Interviewer: The target is a DUF6507 family protein from an unclassified Arthrobacter.

Target sequence: MSLNGWNIDTAAMQGILSEVGTGTETLTLEQGSLRGAMEAAAGSVNSALIAGALAEIHDQYLAPLVASAAQRAGRVKDQTGLAVQAYIDGDQSMADTANRHASTPAPSVEPKPQMEPVE

Starting minibinder: SLKAFLARVKLLKKLAKKTKEEAEKYVPDSKKLKKGFDIPEKFFDWLEDAVEEDIEDNDDDDEEEYAGVEKYLKEFLKPLGSEEFKALLN

Backbone model:
């Protein structure tokens, strides 16, 4: 009985991890872009009230909001990384077991799994 | 000038929309963030309208009046001090 019942696509999982990391970086860049655009807007008017209001809105609302989104994206990345590593660790254990049972010259089988091993 | 400010507000509106879309892409399950990002989008829409009204209301004086924009910003800033707003960010 083949132990290739695991449905593991390491490249796809690494792609997911990369995409989540990209999201954190993208949100950080967007925070900087918003700050710069707010500063430019404040500088385009001759009104201390408007400039102060825009700074308050940015500092007290927009920047914390985007930072919170970036932080949450980072937690998703960390959780996904732990799940991917658990998958990889499980797959390696199953591959090691299959190799030990290959006393006959049977190669490791890495097709797409069709069902998960029971036991 | 109000015209330069309008151009900047239009840019901010686009950036807020892009930032909302990116946040929803990478953190889709957070109702707090989705709700929080709806407000900046509406804020810049309404700010744009206020600037356009002030542009229409100003004559050819040397000084521009910002009364509509200033009134709008004062009304928007009232909620920012609330505990409900701070809870949206945490």
């Amino acid at each position: 009985m083949s132990l290739n019942g695991w449905n593991i696509d390491t490249a796809a999982m690494q792609g997911i991890l990369s995409e989540v990391g990209t999201g954190t970086e993208t949100l950080t860049l967007e925070q900087g872009s918003l700050r710069g655009a707010m500063e430019a807007a404040a500088g385009s008017v001759n009104s201390a009230l408007i400039a102060g209001a825009l700074a308050e809105i940015h500092d007290q609302y927009l920047a914390p909001l985007v930072a919170s989104a970036a932080q949450r994206a980072g937690r998703v990345k960390d959780q996904t990384g732990l799940a991917v590593q658990a998958y990889i660790d499980g797959d390696q254990s199953m591959a090691d077991t299959a190799n030990r049972h290959a006393s006959t010259p049977a190669p490791s089988v890495e097709p797409k799994p069709q069902m998960e091993p029971v036991e | 000038s109000l015209k330069a400010f309008l151009a900047r507000v239009k840019l901010l509106k686009k950036l807020a929309k892009k930032t909302k879309e990116e946040a929803e892409k990478y953190v889709p399950d957070s109702k707090k963030l989705k709700k929080g990002f709806d407000i900046p989008e509406k804020f810049f829409d309404w700010l744009e309208d206020a600037v356009e009204e002030d542009i229409e209301d100003n004559d050819d004086d040397d000084e521009e009046e910002y009364a509509g924009v200033e009134k709008y910003l004062k009304e928007f800033l009232k909620p920012l001090g609330s505990e409900e707003f701070k809870a949206l960010l945490n």

Designer: Every structure and binding outcome here is a prediction from computer-modelled interfaces, not a measurement.

Interviewer: Do the binder mutations R to G at position 8 and F to M at position 76 compromise binding?

Designer: No, predicted binding matches the start, which remains the current lead. G8 gives up packing on the target's A40 and A41, and M76 leaves its I57, so these contacts look dispensable.

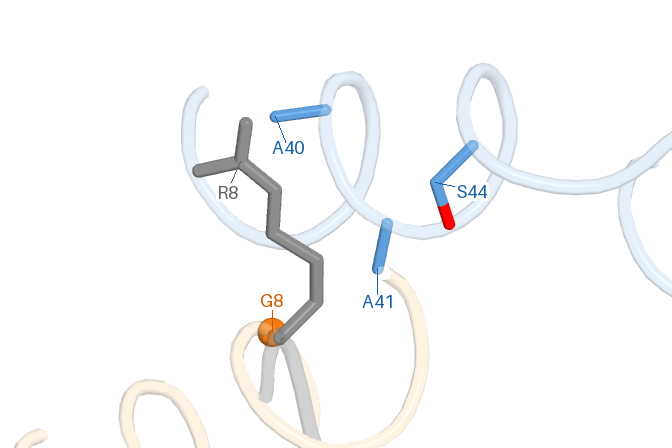
R to G at position 8 near target A40, A41 and S44, with old side chains gray, new ones orange and target residues blue. Each close-up shows one of several predicted models, with close polar atoms joined by dashes; a bond that most other predictions lack is treated as absent in the text.

Interviewer: Weaker or stronger: K to N at position 32, L to G at 77 and L to V at 89?

Designer: Neither, in the predictions. Position 32 only grazes the target either way. The leucines' packing on target A53, E56, I57, P64 and L65 disappears, perhaps offset by new contacts elsewhere.

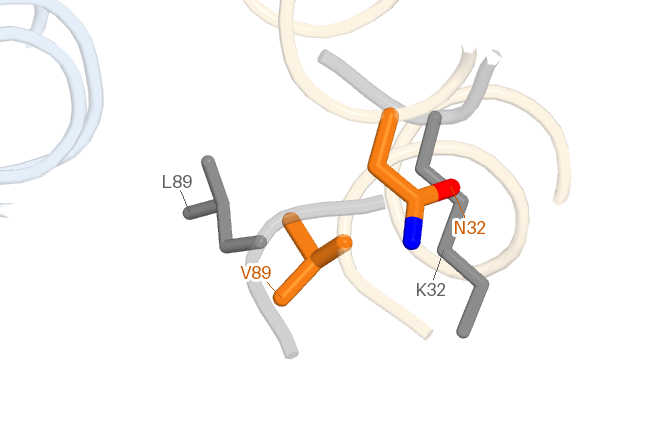
L to V at position 89 and K to N at 32, with the old binder overlaid on the new pose and no target residue close enough to draw.

Interviewer: Do E to L at position 22 and G to A at 36 make the binder less effective?

Designer: No, it is predicted to be more effective and becomes the current lead. L22 keeps target T26 and adds packing on E30, possibly because a negative charge no longer sits near that glutamate. A36 trades a backbone hydrogen bond to target Y61 for packing on L65, and alanine generally suits a helix better than glycine. Either could be responsible.

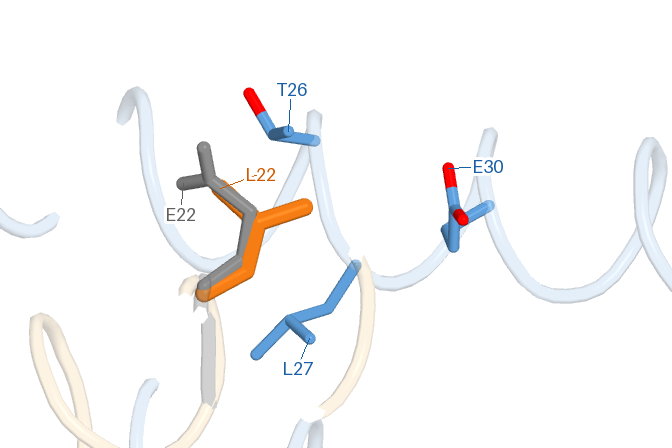
E to L at position 22, with target T26, L27 and E30.

Interviewer: Do F to A at position 76 and L to I at 89 cost us any binding?

Designer: No, predicted binding holds, and the lead stays. A76 loses the ring's contacts with target I57 and Y61. I89 still lies against target P64 and L65, though without the backbone hydrogen bond to S68.

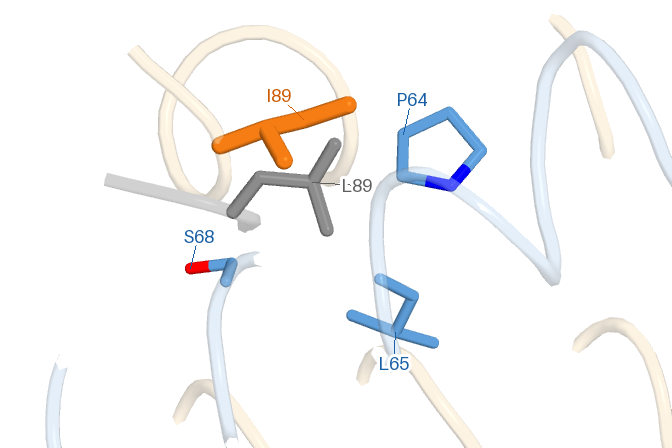
L to I at position 89, with target P64, L65 and S68.

Interviewer: Does the variant with R to N at position 8, A to F at 16 and Y to L at 26 outperform the current lead?

Designer: It does in the predictions, and takes over as lead. Where A16 hardly reaches target L34, F16 packs against L34, L62 and L65, a hydrophobic patch well suited to an aromatic ring. L26 swaps target E19 for the nonpolar L27 while keeping G23, and N8 retains arginine's contacts. Filling the patch is a plausible cause, but it isn't tested alone.

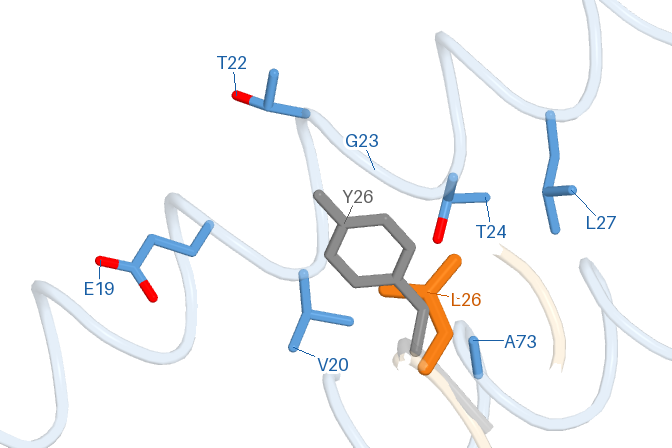
Y to L at position 26, with nearby target residues including E19, G23 and L27.

Interviewer: Do T to N at position 19, Y to L at 66 and L to M at 73 compromise recognition of the target?

Designer: No, modelled recognition is about the same. N19 leaves target L34 and V66 but hydrogen-bonds to the backbone of E30 and Q31. L66 loses tyrosine's hydrogen bond to target N46, yet it and M73 still cover the hydrophobic I50.

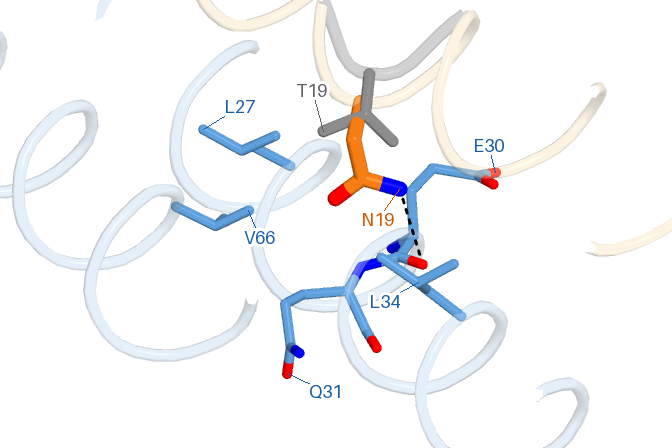
T to N at position 19, with target L27, E30, Q31, L34 and V66.

Interviewer: Do L to V at position 77 and F to M at 85 compromise binding relative to the current lead?

Designer: No, they are predicted to match it. Both replacements stay hydrophobic and keep their target partners: A53, E56 and I57 for V77, and Y61 for M85.

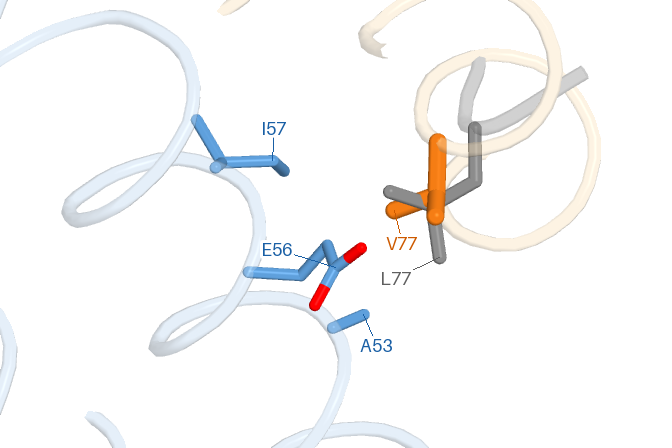
L to V at position 77, with target A53, E56 and I57.

Interviewer: Weaker or stronger: L to S at position 15, L to Y at 22 and F to M at 37?

Designer: Weaker, by prediction, so the lead stays. Small, polar S15 only brushes target S33 and L34, where leucine packs. Y22 loses target L27, M37 loses A69, and the binder's T19 lets go of E30 and L34. Thinner hydrophobic packing probably matters, though no single mutation can be blamed.

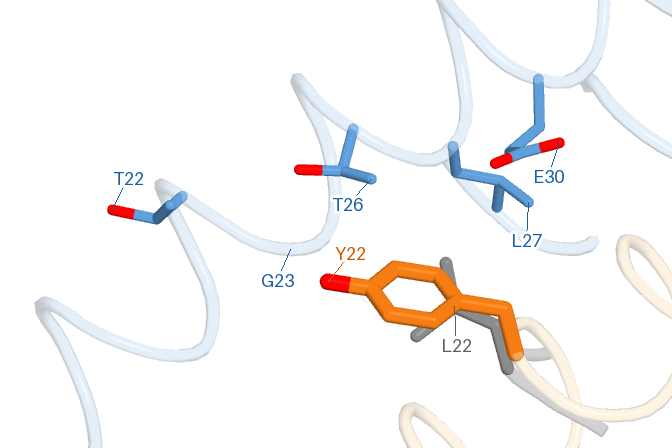
L to Y at position 22, with nearby target residues including T26, L27 and E30.

Interviewer: Do L to A at position 12 and L to I at 80 make the binder less effective?

Designer: No, it is predicted to be about equally effective. A12 is too short to pack well on target A37 and M38, but the binder's L11 picks up A37, which may compensate. I80 shifts from target E56 and Q60 to Y61.

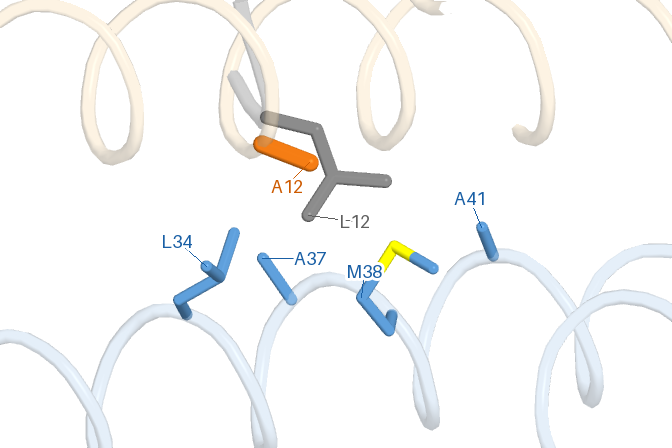
L to A at position 12, with target L34, A37, M38 and A41.

Interviewer: Do A to I at position 36, F to Y at 44 and K to R at 74 cost us anything?

Designer: Yes, a great deal of predicted binding is lost. F44 packs on target M38 and L62, whereas Y44 makes only glancing contact, perhaps because its hydroxyl suits that nonpolar spot poorly. Bulkier I36 presses on target L65 and may displace the binder's F16, which loses L65 and L34. R74 keeps lysine's contact with target L49.

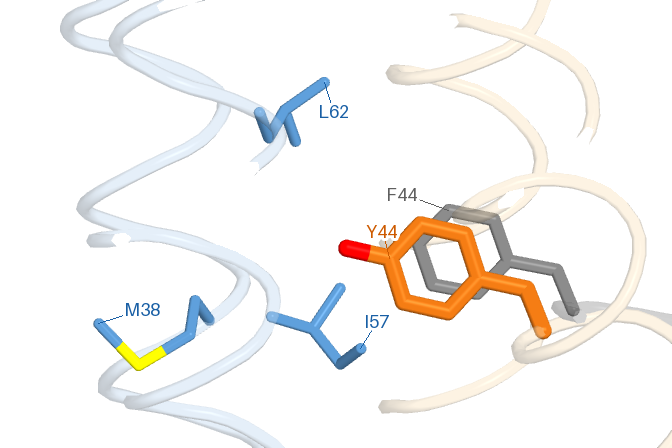
F to Y at position 44, with target M38, I57 and L62.

Interviewer: Does the variant with F to V at position 5, L to I at 12 and L to P at 77 outperform the current lead?

Designer: No, its predicted performance is on par. I12 preserves leucine's contacts, but V5 keeps only target V45, losing A41, I50 and L54. P77 makes no lasting contact, and proline usually disrupts helices. The contacts don't explain this tolerance.

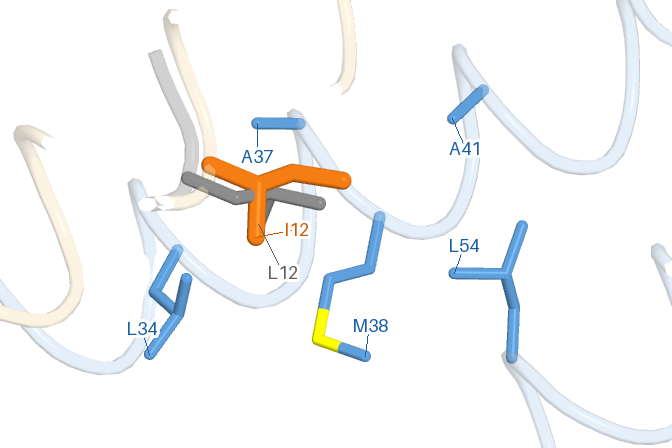
L to I at position 12, with nearby target residues including A37 and M38.

Interviewer: Do S to E at position 30 and F to Q at 76 compromise recognition?

Designer: No, predicted recognition is essentially unaffected. In a binder loop, E30 turns serine's hydrogen bond with target R72 into a salt bridge, while Q76 drops target I57. The charge pair brings no net gain in this combination.

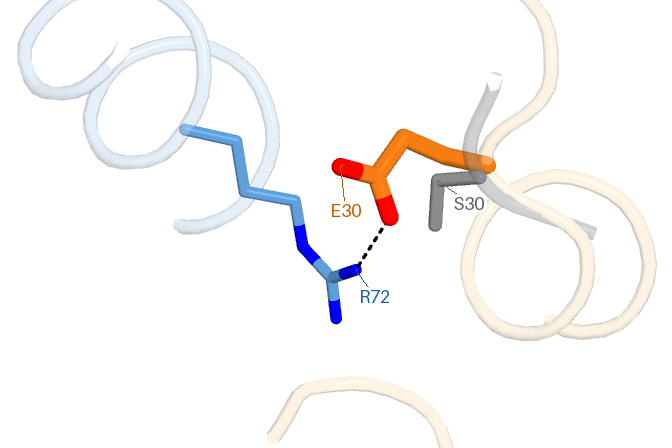
S to E at position 30, with target R72.

Interviewer: Do T to F at position 19 and V to F at 27 compromise binding?

Designer: Yes, severely, in the predictions. Both rings reach more of the target: F19 adds L27 and A69, and F27 adds V76. But threonine's hydrogen bond to target E30 goes, and the binder's L33 and F37 both lose A69. The extra bulk may crowd an already fitted surface.

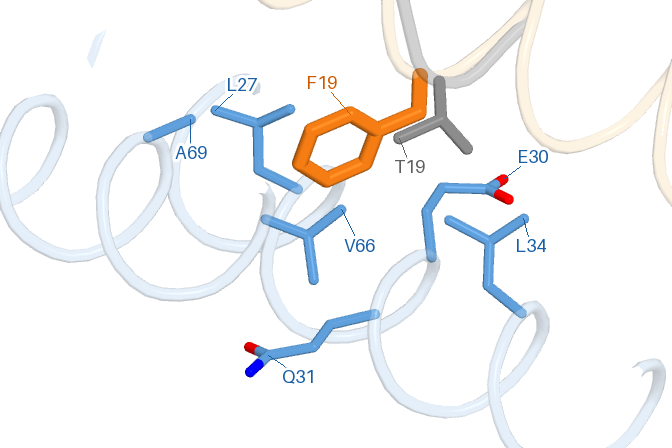
T to F at position 19, with nearby target residues including E30, L34, V66 and A69.

Interviewer: Weaker or stronger: L to R at position 22 and L to Q at 80?

Designer: Stronger, as modelled, and this becomes the current lead. Arginine's long chain keeps leucine's packing on target T26 and L27 and adds G23, while its positive tip forms a salt bridge with E30. The binder's T19 loses its hydrogen bond to that glutamate. Q80 leaves target E56 and Q60, as the binder's nearby S82, F85 and L88 gain contacts. Either mutation could contribute.

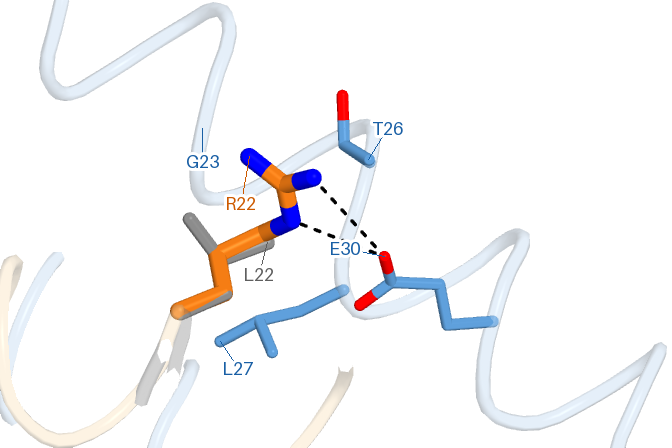
L to R at position 22, with target G23, T26, L27 and E30.

Interviewer: Do L to E at position 11, L to A at 12 and R to L at 22 make the binder less effective?

Designer: No, its predicted effectiveness is similar. E11 gives up a marginal contact with target A37, and A12 loosens from A37 and M38. L22 loses the salt bridge, but the binder's T19 regains its hydrogen bond to target E30, which may substitute.

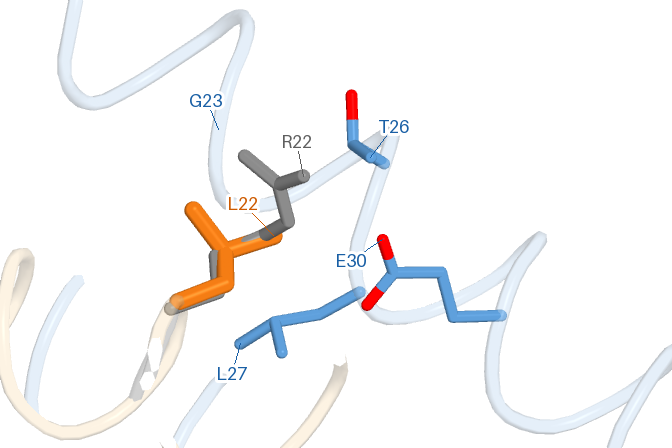
R to L at position 22, with target G23, T26, L27 and E30.

Interviewer: Do L to N at position 12, L to F at 33 and F to D at 43 cost us any binding?

Designer: Yes, the predicted loss is large. D43 puts a charge where a ring covers the target's hydrophobic I57, and that contact vanishes. F33 spreads onto target L65 and S68, while the binder's S30 loses its hydrogen bond to R72. N12 keeps its packing and adds backbone hydrogen bonds to target A37 and M38. I suspect D43 most, but it isn't isolated.

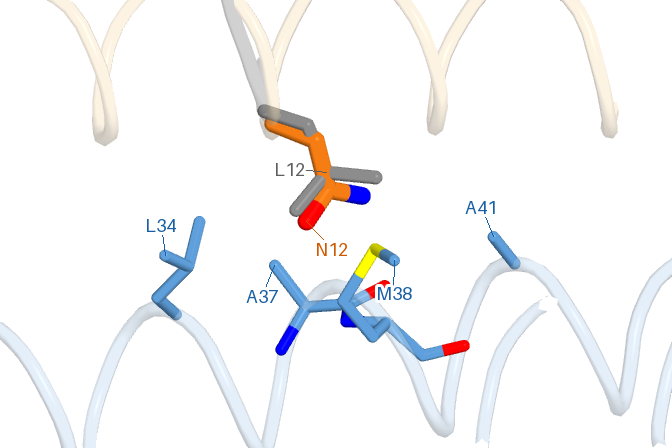
L to N at position 12, with target L34, A37, M38 and A41.

Interviewer: Does the variant with T to S at position 19 and R to L at 22 outperform the current lead?

Designer: No, it is predicted to be on par, so the lead stays. S19 trades packing on target L34 for a hydrogen bond to E30, and L22 keeps G23, T26 and L27. Again, the salt bridge looks replaceable.

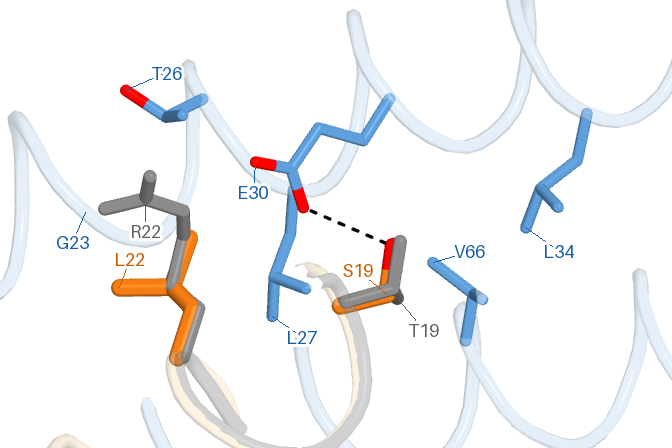
R to L at position 22 and T to S at 19, with nearby target residues including L27, E30 and L34.

Interviewer: Which design is best overall?

Designer: The one carrying N8, F16, R22, L26, A36 and Q80. It is predicted to bind far better than the start, with a confidently modelled interface.

Final sequence: SLKAFLANVKLLKKLFKKTKERAEKLVPDSKKLKKAFDIPEKFFDWLEDAVEEDIEDNDDDDEEEYAGVEKYLKEFLKPQGSEEFKALLN

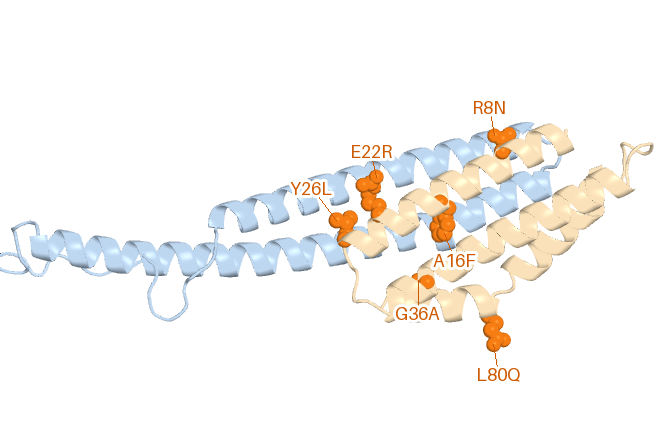
The final complex, with the target pale blue, the binder pale orange and side chains that differ from the start as orange spheres.

Interviewer: What does this target want from a binder?

Designer: The predictions favor close-fitting hydrophobic side chains over the target's L34, M38, I57, L62, L65 and A69. The binder's L15, F16, L33, F37, F43 and F44 appear to carry that surface, though this is inferred from combined mutations. Near target L27 and E30, they favor leucine at position 26, leucine or arginine at 22, and a modest polar residue at 19. Positions 8, 76 and 77 tolerate varied replacements, and 12 accepts alanine or isoleucine.

The changes to avoid are those that accompany predicted losses: shrinking L15 or F37, tyrosine at 22, a charge at 43, a hydroxyl at 44, and extra bulk at 19, 27, 33 or 36. Touching more of the target does not by itself improve predicted binding.